# Substitutions in a helical minibinder against a Mirini DUF4806 protein

A phenylalanine on a β-strand stood out in the site studied here, an aromatic ring on a surface otherwise rich in arginine and lysine. The site belonged to a DUF4806 domain-containing protein from Mirini, and it took in helices, strands and loops.

The target sequence, which may represent only one domain of the protein, was: MSQKSLQEFFTPRAENTPKRRRSKSSPSSEEKKRPKKQTLFTSMGTSGKVGELSVDELTTLFSNLIDSKGLATKQDLASTNAEIASLKKENVELRKKVDNLHDRLKVYDRHMRKNNLIFGGIELGDGNPSEVVREFIREVLQIENEIHIGRAFPLGRQGLKKRPLMVEFVKGDDVNLIMSKVACLKGTSFFVHRDYSQENRIIRSKLTSIRKEILKLKQDTVTSFRREALVVKDVPFVWDLEEGLRTAKGEDGVRVMTEILSLDLSDIVARLRLESNVRDRNSQQQAD

The starting design was a minibinder of 63 residues in three helices: SEEAEQVYLIYILLLDADYNTDPARLALYRVLIGDLIEDYEADGGDPSKLQLLRDKFDEVFNQ

Folding the sequences together gives this model.
Amino acid sequence: MSQKSLQEFFTPRAENTPKRRRSKSSPSSEEKKRPKKQTLFTSMGTSGKVGELSVDELTTLFSNLIDSKGLATKQDLASTNAEIASLKKENVELRKKVDNLHDRLKVYDRHMRKNNLIFGGIELGDGNPSEVVREFIREVLQIENEIHIGRAFPLGRQGLKKRPLMVEFVKGDDVNLIMSKVACLKGTSFFVHRDYSQENRIIRSKLTSIRKEILKLKQDTVTSFRREALVVKDVPFVWDLEEGLRTAKGEDGVRVMTEILSLDLSDIVARLRLESNVRDRNSQQQAD
Amino acid sequence: SEEAEQVYLIYILLLDADYNTDPARLALYRVLIGDLIEDYEADGGDPSKLQLLRDKFDEVFNQ
Repeated sequence: MSQKSLQEFFTPRAENTPKRRRSKSSPSSEEKKRPKKQTLFTSMGTSGKVGELSVDELTTLFSNLIDSKGLATKQDLASTNAEIASLKKENVELRKKVDNLHDRLKVYDRHMRKNNLIFGGIELGDGNPSEVVREFIREVLQIENEIHIGRAFPLGRQGLKKRPLMVEFVKGDDVNLIMSKVACLKGTSFFVHRDYSQENRIIRSKLTSIRKEILKLKQDTVTSFRREALVVKDVPFVWDLEEGLRTAKGEDGVRVMTEILSLDLSDIVARLRLESNVRDRNSQQQAD
Repeated sequence: SEEAEQVYLIYILLLDADYNTDPARLALYRVLIGDLIEDYEADGGDPSKLQLLRDKFDEVFNQ
């Protein structure tokens, strides 16, 4: 019975359509005040057994205790949780915007590089890169067609020998014609290749290493490259710079590779992922 | 074409390494590129292109 008043004080506020107190038109018997600080710890804190406290005195005591202990209220927690939910929603939205911008940059970068070729193994000396490349195309690739070059310039720092030449062609047909003739470079130190971004070069090198390991372990595995993916038994795999080997659908690539080939690629994938293993690799390199 | 891609990737990674000043990333590049060159040789890589790649490797990493 009397515990009912204390329970109402400690119970989370029932709610929202408050049941007013009880009953009579004259609030004489139940008219307790709104809890205000009428009484402090004085009676209890001094002796611990002194007298009886009024409802107002108990209300004040518990309010002071809550404040003195620095306790968070349910309202404080609800406010904090709402803010956390809002920040999580904003984080998801920002991640989507970053992903969209990254995808748009990839498309733009691919478009800007689509008519670029890299020519390797050519001695530039003091020559003009465009003229050197034109001569190479005519004399080595034996292409008599008029080739429209926009810019040509060496890559890498100026002190390097036989710097590759970046060549920006005006017409995609010129690029395709040149690439159709590169087979004649077999047995020479010359090479010609399409231009990849730095990100794509790293991705492709990782996938190439994985393909080599697959073929080392299972020589007859059917593999190919399609765009930015390594295709193994018709399953396309990509390299995520943060997550490592994934399928094009986003599944874990080590797991799927185990399912389709019964190969455990976890060690090579771990080695390819992390700069944190550089010190351990350096120790292994020195031991060899 | 596959050979050309191996040679291109190795050569361009060597240029990327040459720009790098972080010792931890340089050590990673050295191991990665060294492995790729050895894989190219094991696959029957063209001796002239192998020599080009090895000369560039030495130039970048200052053996």

All structures and effects on binding described here were predicted by computation, and none was measured. In each round, one or more substitutions were made in the binder, always starting from the best design so far, and the variant was compared with that design. The starting design itself could not be placed on the target with confidence.

## Round 1: Leu15→Phe, Leu32→Tyr and Glu59→Asp

In our computational screen, the combination of Leu15→Phe, Leu32→Tyr and Glu59→Asp was predicted to weaken binding. It put aromatic rings in place of leucines in the binder's first and second helices and shortened an acidic side chain in the third. Neither design had a reliable position on the target, so contacts could not explain the decline. The starting design was retained.

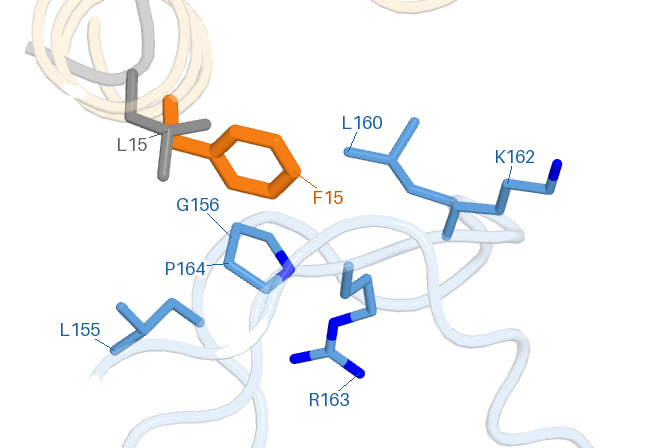
Binder Leu15→Phe with target Leu155, Gly156, Leu160, Lys162, Arg163 and Pro164, showing the old side chain in gray, the new one in orange and the target's residues in blue. Dashes in these pictures mark polar contacts in a single prediction; the discussion ignores those that don't recur across predictions.

## Round 2: Val31→Thr

The Val31→Thr variant was compared with the starting design, and its predicted binding was judged worse. Threonine keeps the branched shape of valine but exchanges a methyl group for a hydroxyl, so this spot on the second helix became more polar. With no dependable model of either complex, the cause remained open, and the substitution was dropped.

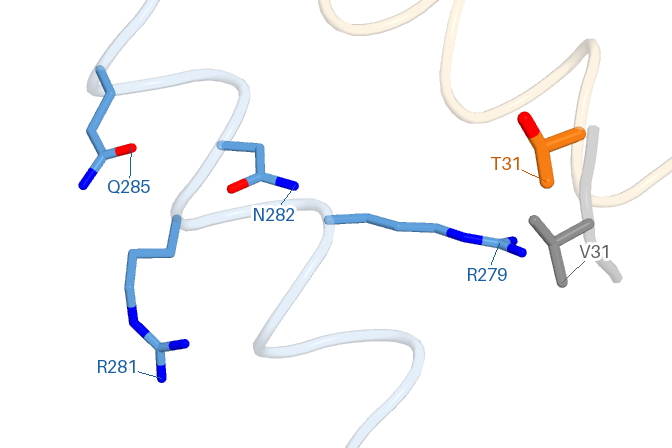
Binder Val31→Thr with target Arg279, Arg281, Asn282 and Gln285.

## Round 3: Tyr8→Asp, Leu32→Met and Lys56→Asp

Given Tyr8→Asp, Leu32→Met and Lys56→Asp, the variant was expected to fall short of the starting design in binding the target. The first and third helices each gained a carboxylate, and the second gained a more flexible hydrophobic side chain. Again there was no trustworthy interface to inspect. Although the site was basic, this more acidic binder fared worse and was set aside.

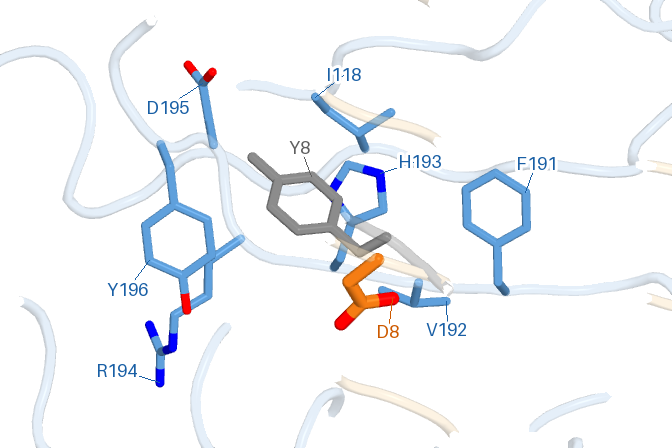
Binder Tyr8→Asp with target Ile118 and the stretch from Phe191 to Tyr196.

## Round 4: Leu13→Asp

According to the prediction, Leu13→Asp made the binder far better at holding the target. The binder now took up a well-defined position, in which Asp13, on its first helix, formed a salt bridge with target Arg279.

Leucine could offer neither charge nor hydrogen bonds to an arginine, whereas aspartate could supply both. A carboxylate at this particular spot therefore probably helped to settle the binder in one orientation. Because the substitution was made alone, the gain could be assigned to it, and the variant became the best design so far.

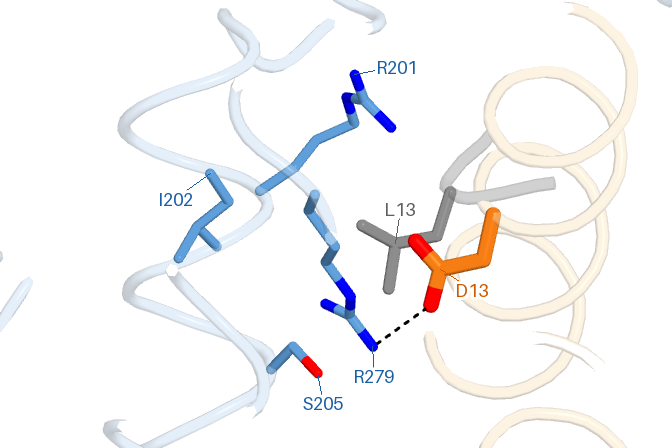
Binder Leu13→Asp with target Arg201, Ile202, Ser205 and Arg279.

## Round 5: Ile12→Met

In the screen, Ile12→Met was predicted to weaken binding greatly relative to the Asp13 design. Ile12, in the binder's first helix, had rested against target Arg201, whose side chain offers a hydrocarbon stem as well as a charged tip. With methionine, the complex was no longer modelled with confidence. A flexible, unbranched side chain may have supported that contact less well in this particular sequence. The variant was not carried forward.

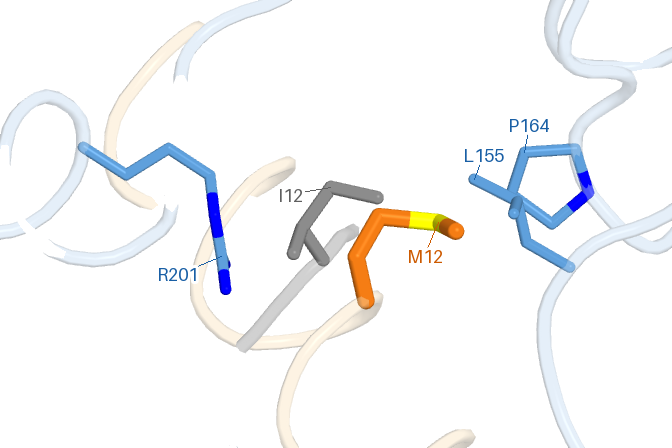
Binder Ile12→Met with target Leu155, Pro164 and Arg201, the variant superimposed on the earlier design's pose.

## Round 6: Asp46→Ala

When the Asp46→Ala variant was set against the best design so far, its computed binding was far worse. Asp46, in the loop between the binder's second and third helices, had lain against target Gly187 and formed a hydrogen bond to its backbone. The methyl group of alanine cannot make such a bond, which may explain why the variant's placement became uncertain. Asp46 was kept.

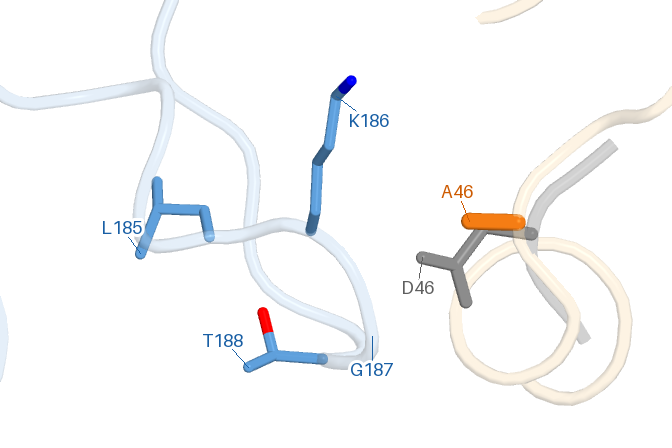
Binder Asp46→Ala with target Leu185, Lys186, Gly187 and Thr188, the variant overlaid on the earlier design's pose.

## Round 7: Tyr29→Trp

With Tyr29→Trp, the binder was expected to fall well short of the best design so far. Tyr29, on the second helix, had packed against target Arg279, the same residue that paired with binder Asp13. The tryptophan variant had no reliable binding mode. Either ring can lie against an arginine, but the larger indole may have been harder to accommodate in this background. Tyrosine stayed.

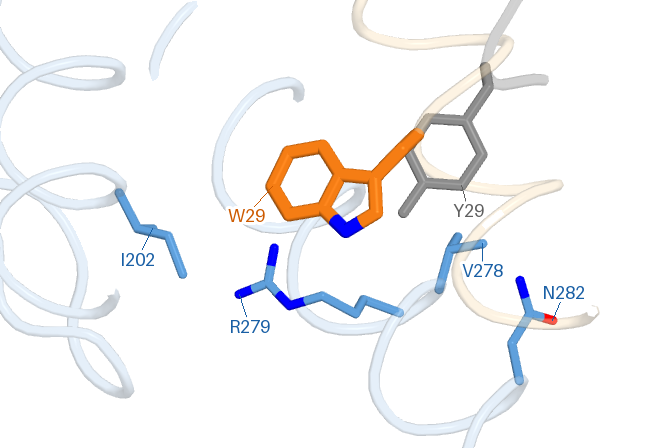
Binder Tyr29→Trp with target Ile202, Val278, Arg279 and Asn282.

## Round 8: Ile12→Met, Asn20→Glu and Ser48→Ala

The prediction indicated that Ile12→Met, Asn20→Glu and Ser48→Ala together made the binder much better at holding the target. Binder Met12 lay against target Arg201, as isoleucine had. Position 20, in a binder loop, made no persistent contact as either asparagine or glutamate. In the third helix, Ala48 kept the packing of serine against target Thr188 and Ser189 but gave up its hydrogen bond to the backbone of target Gly187.

These contacts did not account for so large a gain. Glu20 may have added a long-range attraction to the basic target, and alanine may have steadied its helix, but neither was tested alone. Since Ile12→Met had been strongly unfavorable by itself in round 5, its companions either outweighed or altered its effect. All three substitutions joined Asp13 in the best design so far.

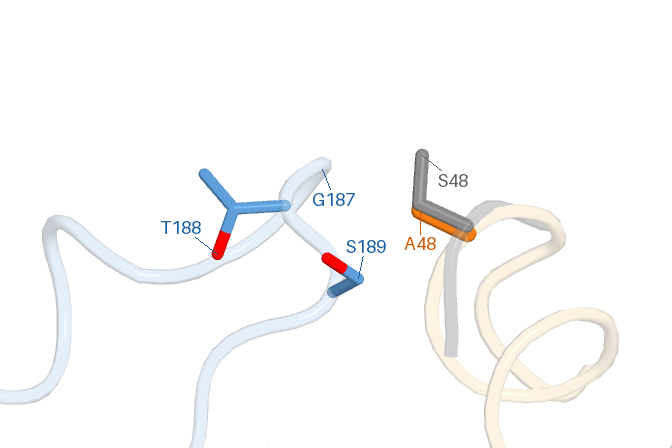
Binder Ser48→Ala with target Gly187, Thr188 and Ser189.

## Round 9: Tyr8→Gln, Asp13→Glu and Leu52→Thr

Our screen predicted that Tyr8→Gln, Asp13→Glu and Leu52→Thr would sharply weaken binding. Binder Tyr8 had nestled among target Ile118, Phe191, His193, Tyr196 and Arg201, with a hydrogen bond to the backbone of Tyr196. Binder Asp13 had paired with target Arg279, and Leu52, on the binder's third helix, had covered target Gly121, Ser189 and Phe191.

The variant could not be confidently positioned. Glutamine and threonine were probably poor replacements for the ring and the hydrophobic chain that met target Phe191, while glutamate kept the charge of aspartate but held it farther out. Their separate effects were not resolved, and none was retained.

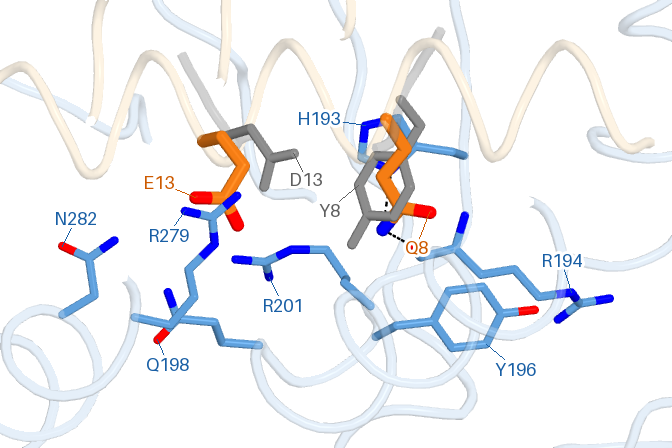
Binder Tyr8→Gln and Asp13→Glu with target residues including His193, Tyr196, Arg201 and Arg279.

## Round 10: Tyr8→His, Tyr11→Lys and Leu15→Tyr

The variant carrying Tyr8→His, Tyr11→Lys and Leu15→Tyr was assessed against the best design so far, and its modelled binding was judged far worse. All three positions lay along one face of the binder's first helix. Alongside the broad contacts of Tyr8, binder Tyr11 had packed against target Pro164 and Phe191 and hydrogen-bonded to the backbone of target Lys162. Binder Leu15 had met target Leu155, Gly156 and Pro164.

The variant was modelled in a different pose, where His8 had no lasting partner, Lys11 only grazed target Asp288 and Tyr15 just brushed target Arg279. The altered face probably no longer matched the target's hydrophobic patch, and lysine may also have been repelled by its basic surroundings. The set was discarded.

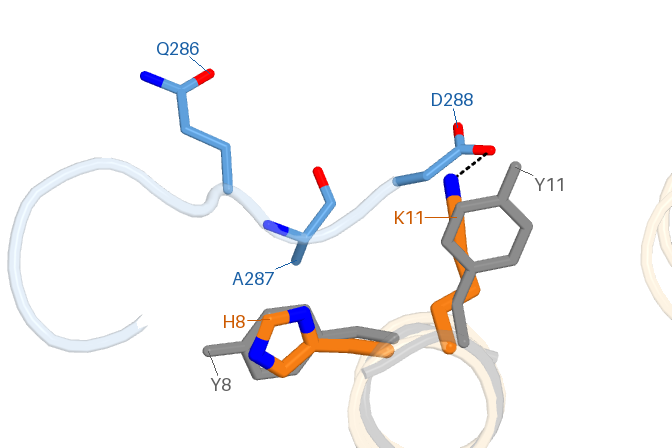
Binder Tyr8→His and Tyr11→Lys with target Gln286, Ala287 and Asp288, the old binder superimposed on the new pose.

## Round 11: Arg25→Val

Given Arg25→Val, the variant was expected to bind much less well than the best design so far. Arg25, on the binder's second helix, had leaned on target Val278, and after the change no convincing complex emerged. Although valine is hydrophobic, it may have been too short to reach that partner, and its β-branching is also less favorable in a helix. Arginine was retained.

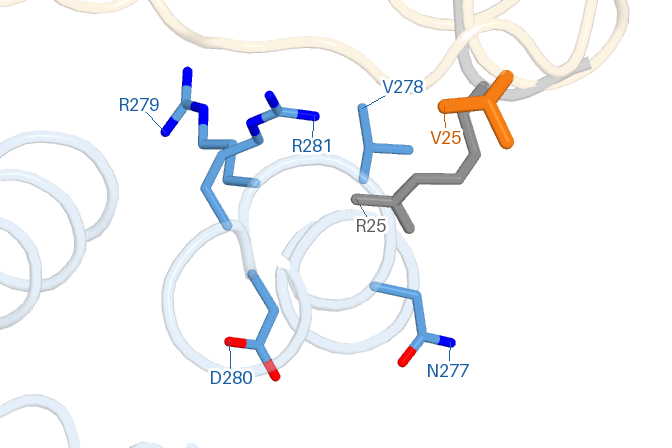
Binder Arg25→Val with target Asn277 through Arg281, the variant placed on the earlier design's pose.

## Round 12: Tyr29→Trp, Asp43→Ala and Lys56→Tyr

According to the prediction, Tyr29→Trp, Asp43→Ala and Lys56→Tyr left the binder about as good at holding the target as before. Binder Trp29 lay against target Val278 and Arg279, as tyrosine had. Ala43, also on the second helix, lost the salt bridge that aspartate had made with target Lys212. On the third helix, the hydrogen bond from Lys56 to the backbone of target Lys161 gave way to packing of Tyr56 against target Lys162, Arg163 and Pro164.

Other contacts shifted too. Binder Asp18 and Tyr19 gained hydrogen bonds to the backbones of target Arg157 and Gly156, respectively, and binder Asp55 came to rest on target Lys162. Binder Leu15 lost touch with target Gly156, as did binder Asp18 with target Leu160. Gains and losses may have roughly cancelled, and the contrast with round 7 suggested that tolerance of Trp29 depended on the rest of the sequence. The variant was not adopted.

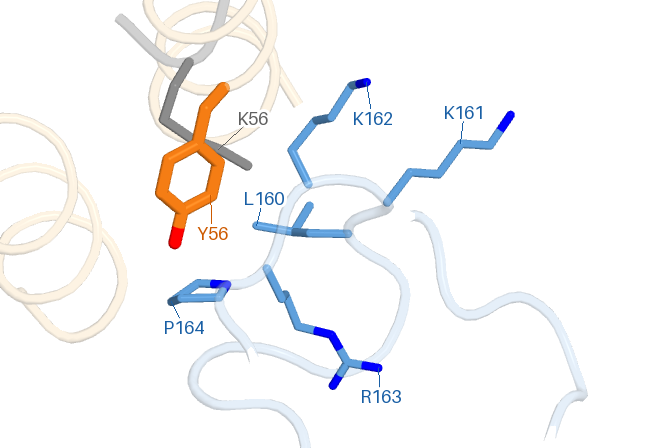
Binder Lys56→Tyr with the target stretch from Leu160 to Pro164.

## Round 13: Glu20→Lys

In the computational screen, Glu20→Lys was predicted to weaken binding severely. Binder Glu20 had no steady partner on the target, yet with lysine in this loop the whole placement became doubtful, so direct contacts did not explain the result. One possibility was that the charge reversal turned a distant attraction to the basic site into repulsion, a reading also consistent with round 8. Glu20 was kept.

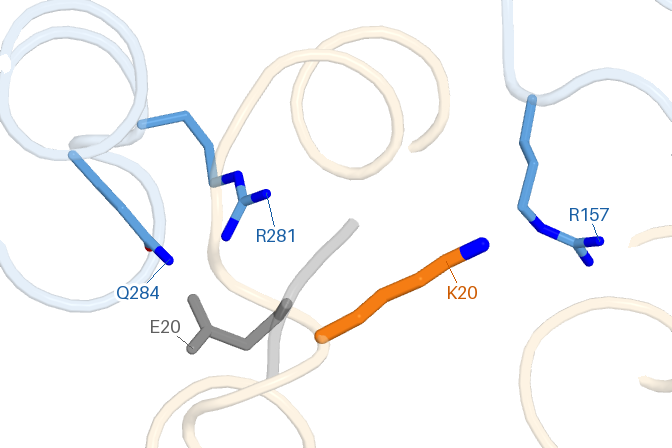
Binder Glu20→Lys with target Arg157, Arg281 and Gln284, the variant overlaid on the earlier design's pose.

## Round 14: Glu2→Asp

The Glu2→Asp variant was compared with the best design so far, and its predicted binding was judged far worse. Glu2, at the start of the binder's first helix, had formed a salt bridge with target Arg211, whereas the aspartate variant lacked a well-defined position. As the charge was unchanged, the loss may have reflected the shorter reach of aspartate. The substitution was rejected.

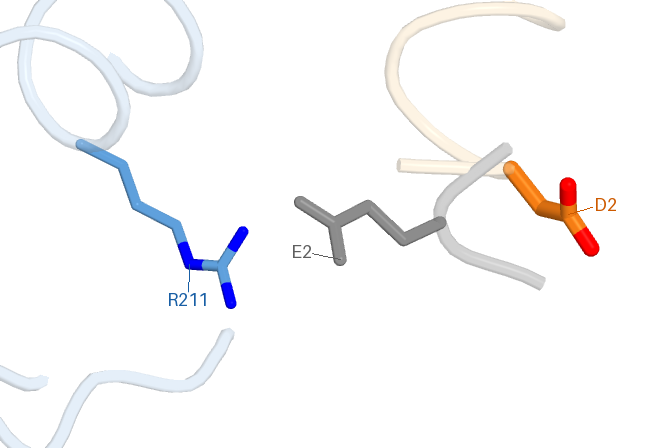
Binder Glu2→Asp with target Arg211, the variant superimposed on the earlier design's pose.

## The design with Ile12→Met, Leu13→Asp, Asn20→Glu and Ser48→Ala

The best design overall was the variant from round 8, which had a confidently modelled interface and was predicted to bind far better than the starting design.

Its sequence was: SEEAEQVYLIYMDLLDADYETDPARLALYRVLIGDLIEDYEADGGDPAKLQLLRDKFDEVFNQ

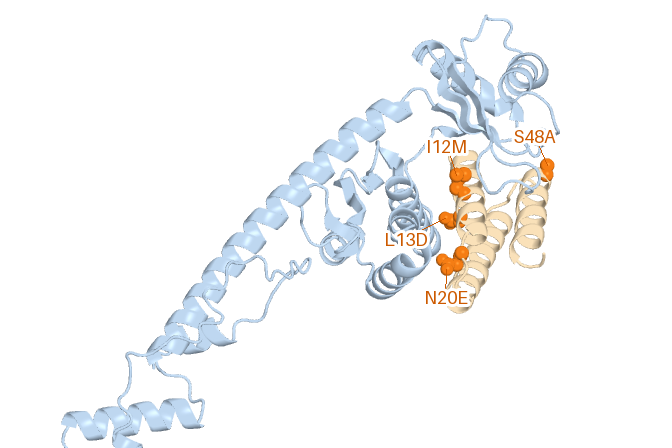
The whole final complex, with the target in pale blue, the binder in pale orange and the side chains that differ from the starting design as orange spheres.

## What the target asked of a binder

The predictions favored a first helix that presented aromatic and hydrophobic side chains to the target's strands and adjoining loop. Binder Val7, Tyr8 and Tyr11, joined by Leu52 from the third helix, gathered around target Phe191, while binder Leu15 met target Leu155 and Pro164. Variants that disturbed this group fared worse, although each carried several substitutions. On the second helix, the long Arg25 and aromatic Tyr29 covered target Val278, and in the following loop Asp46 supplied a hydrogen bond to the target backbone.

Around this core, the predictions favored well-placed acidic residues. The clearest cases were aspartate at binder position 13, facing target Arg279, and glutamate at position 2, reaching target Arg211. Binder Glu5, Asp16 and Asp18 also paired with target Arg204, Arg201 and Arg157, respectively, but were never varied.

The substitutions to avoid, on this computed evidence, were those that shortened binder Glu2, removed the carboxylate of Asp46, replaced Arg25 with valine or put a positive charge at position 20. Met12 and Trp29 were each costly alone but acceptable in combination, so they were best judged together with the sequence around them.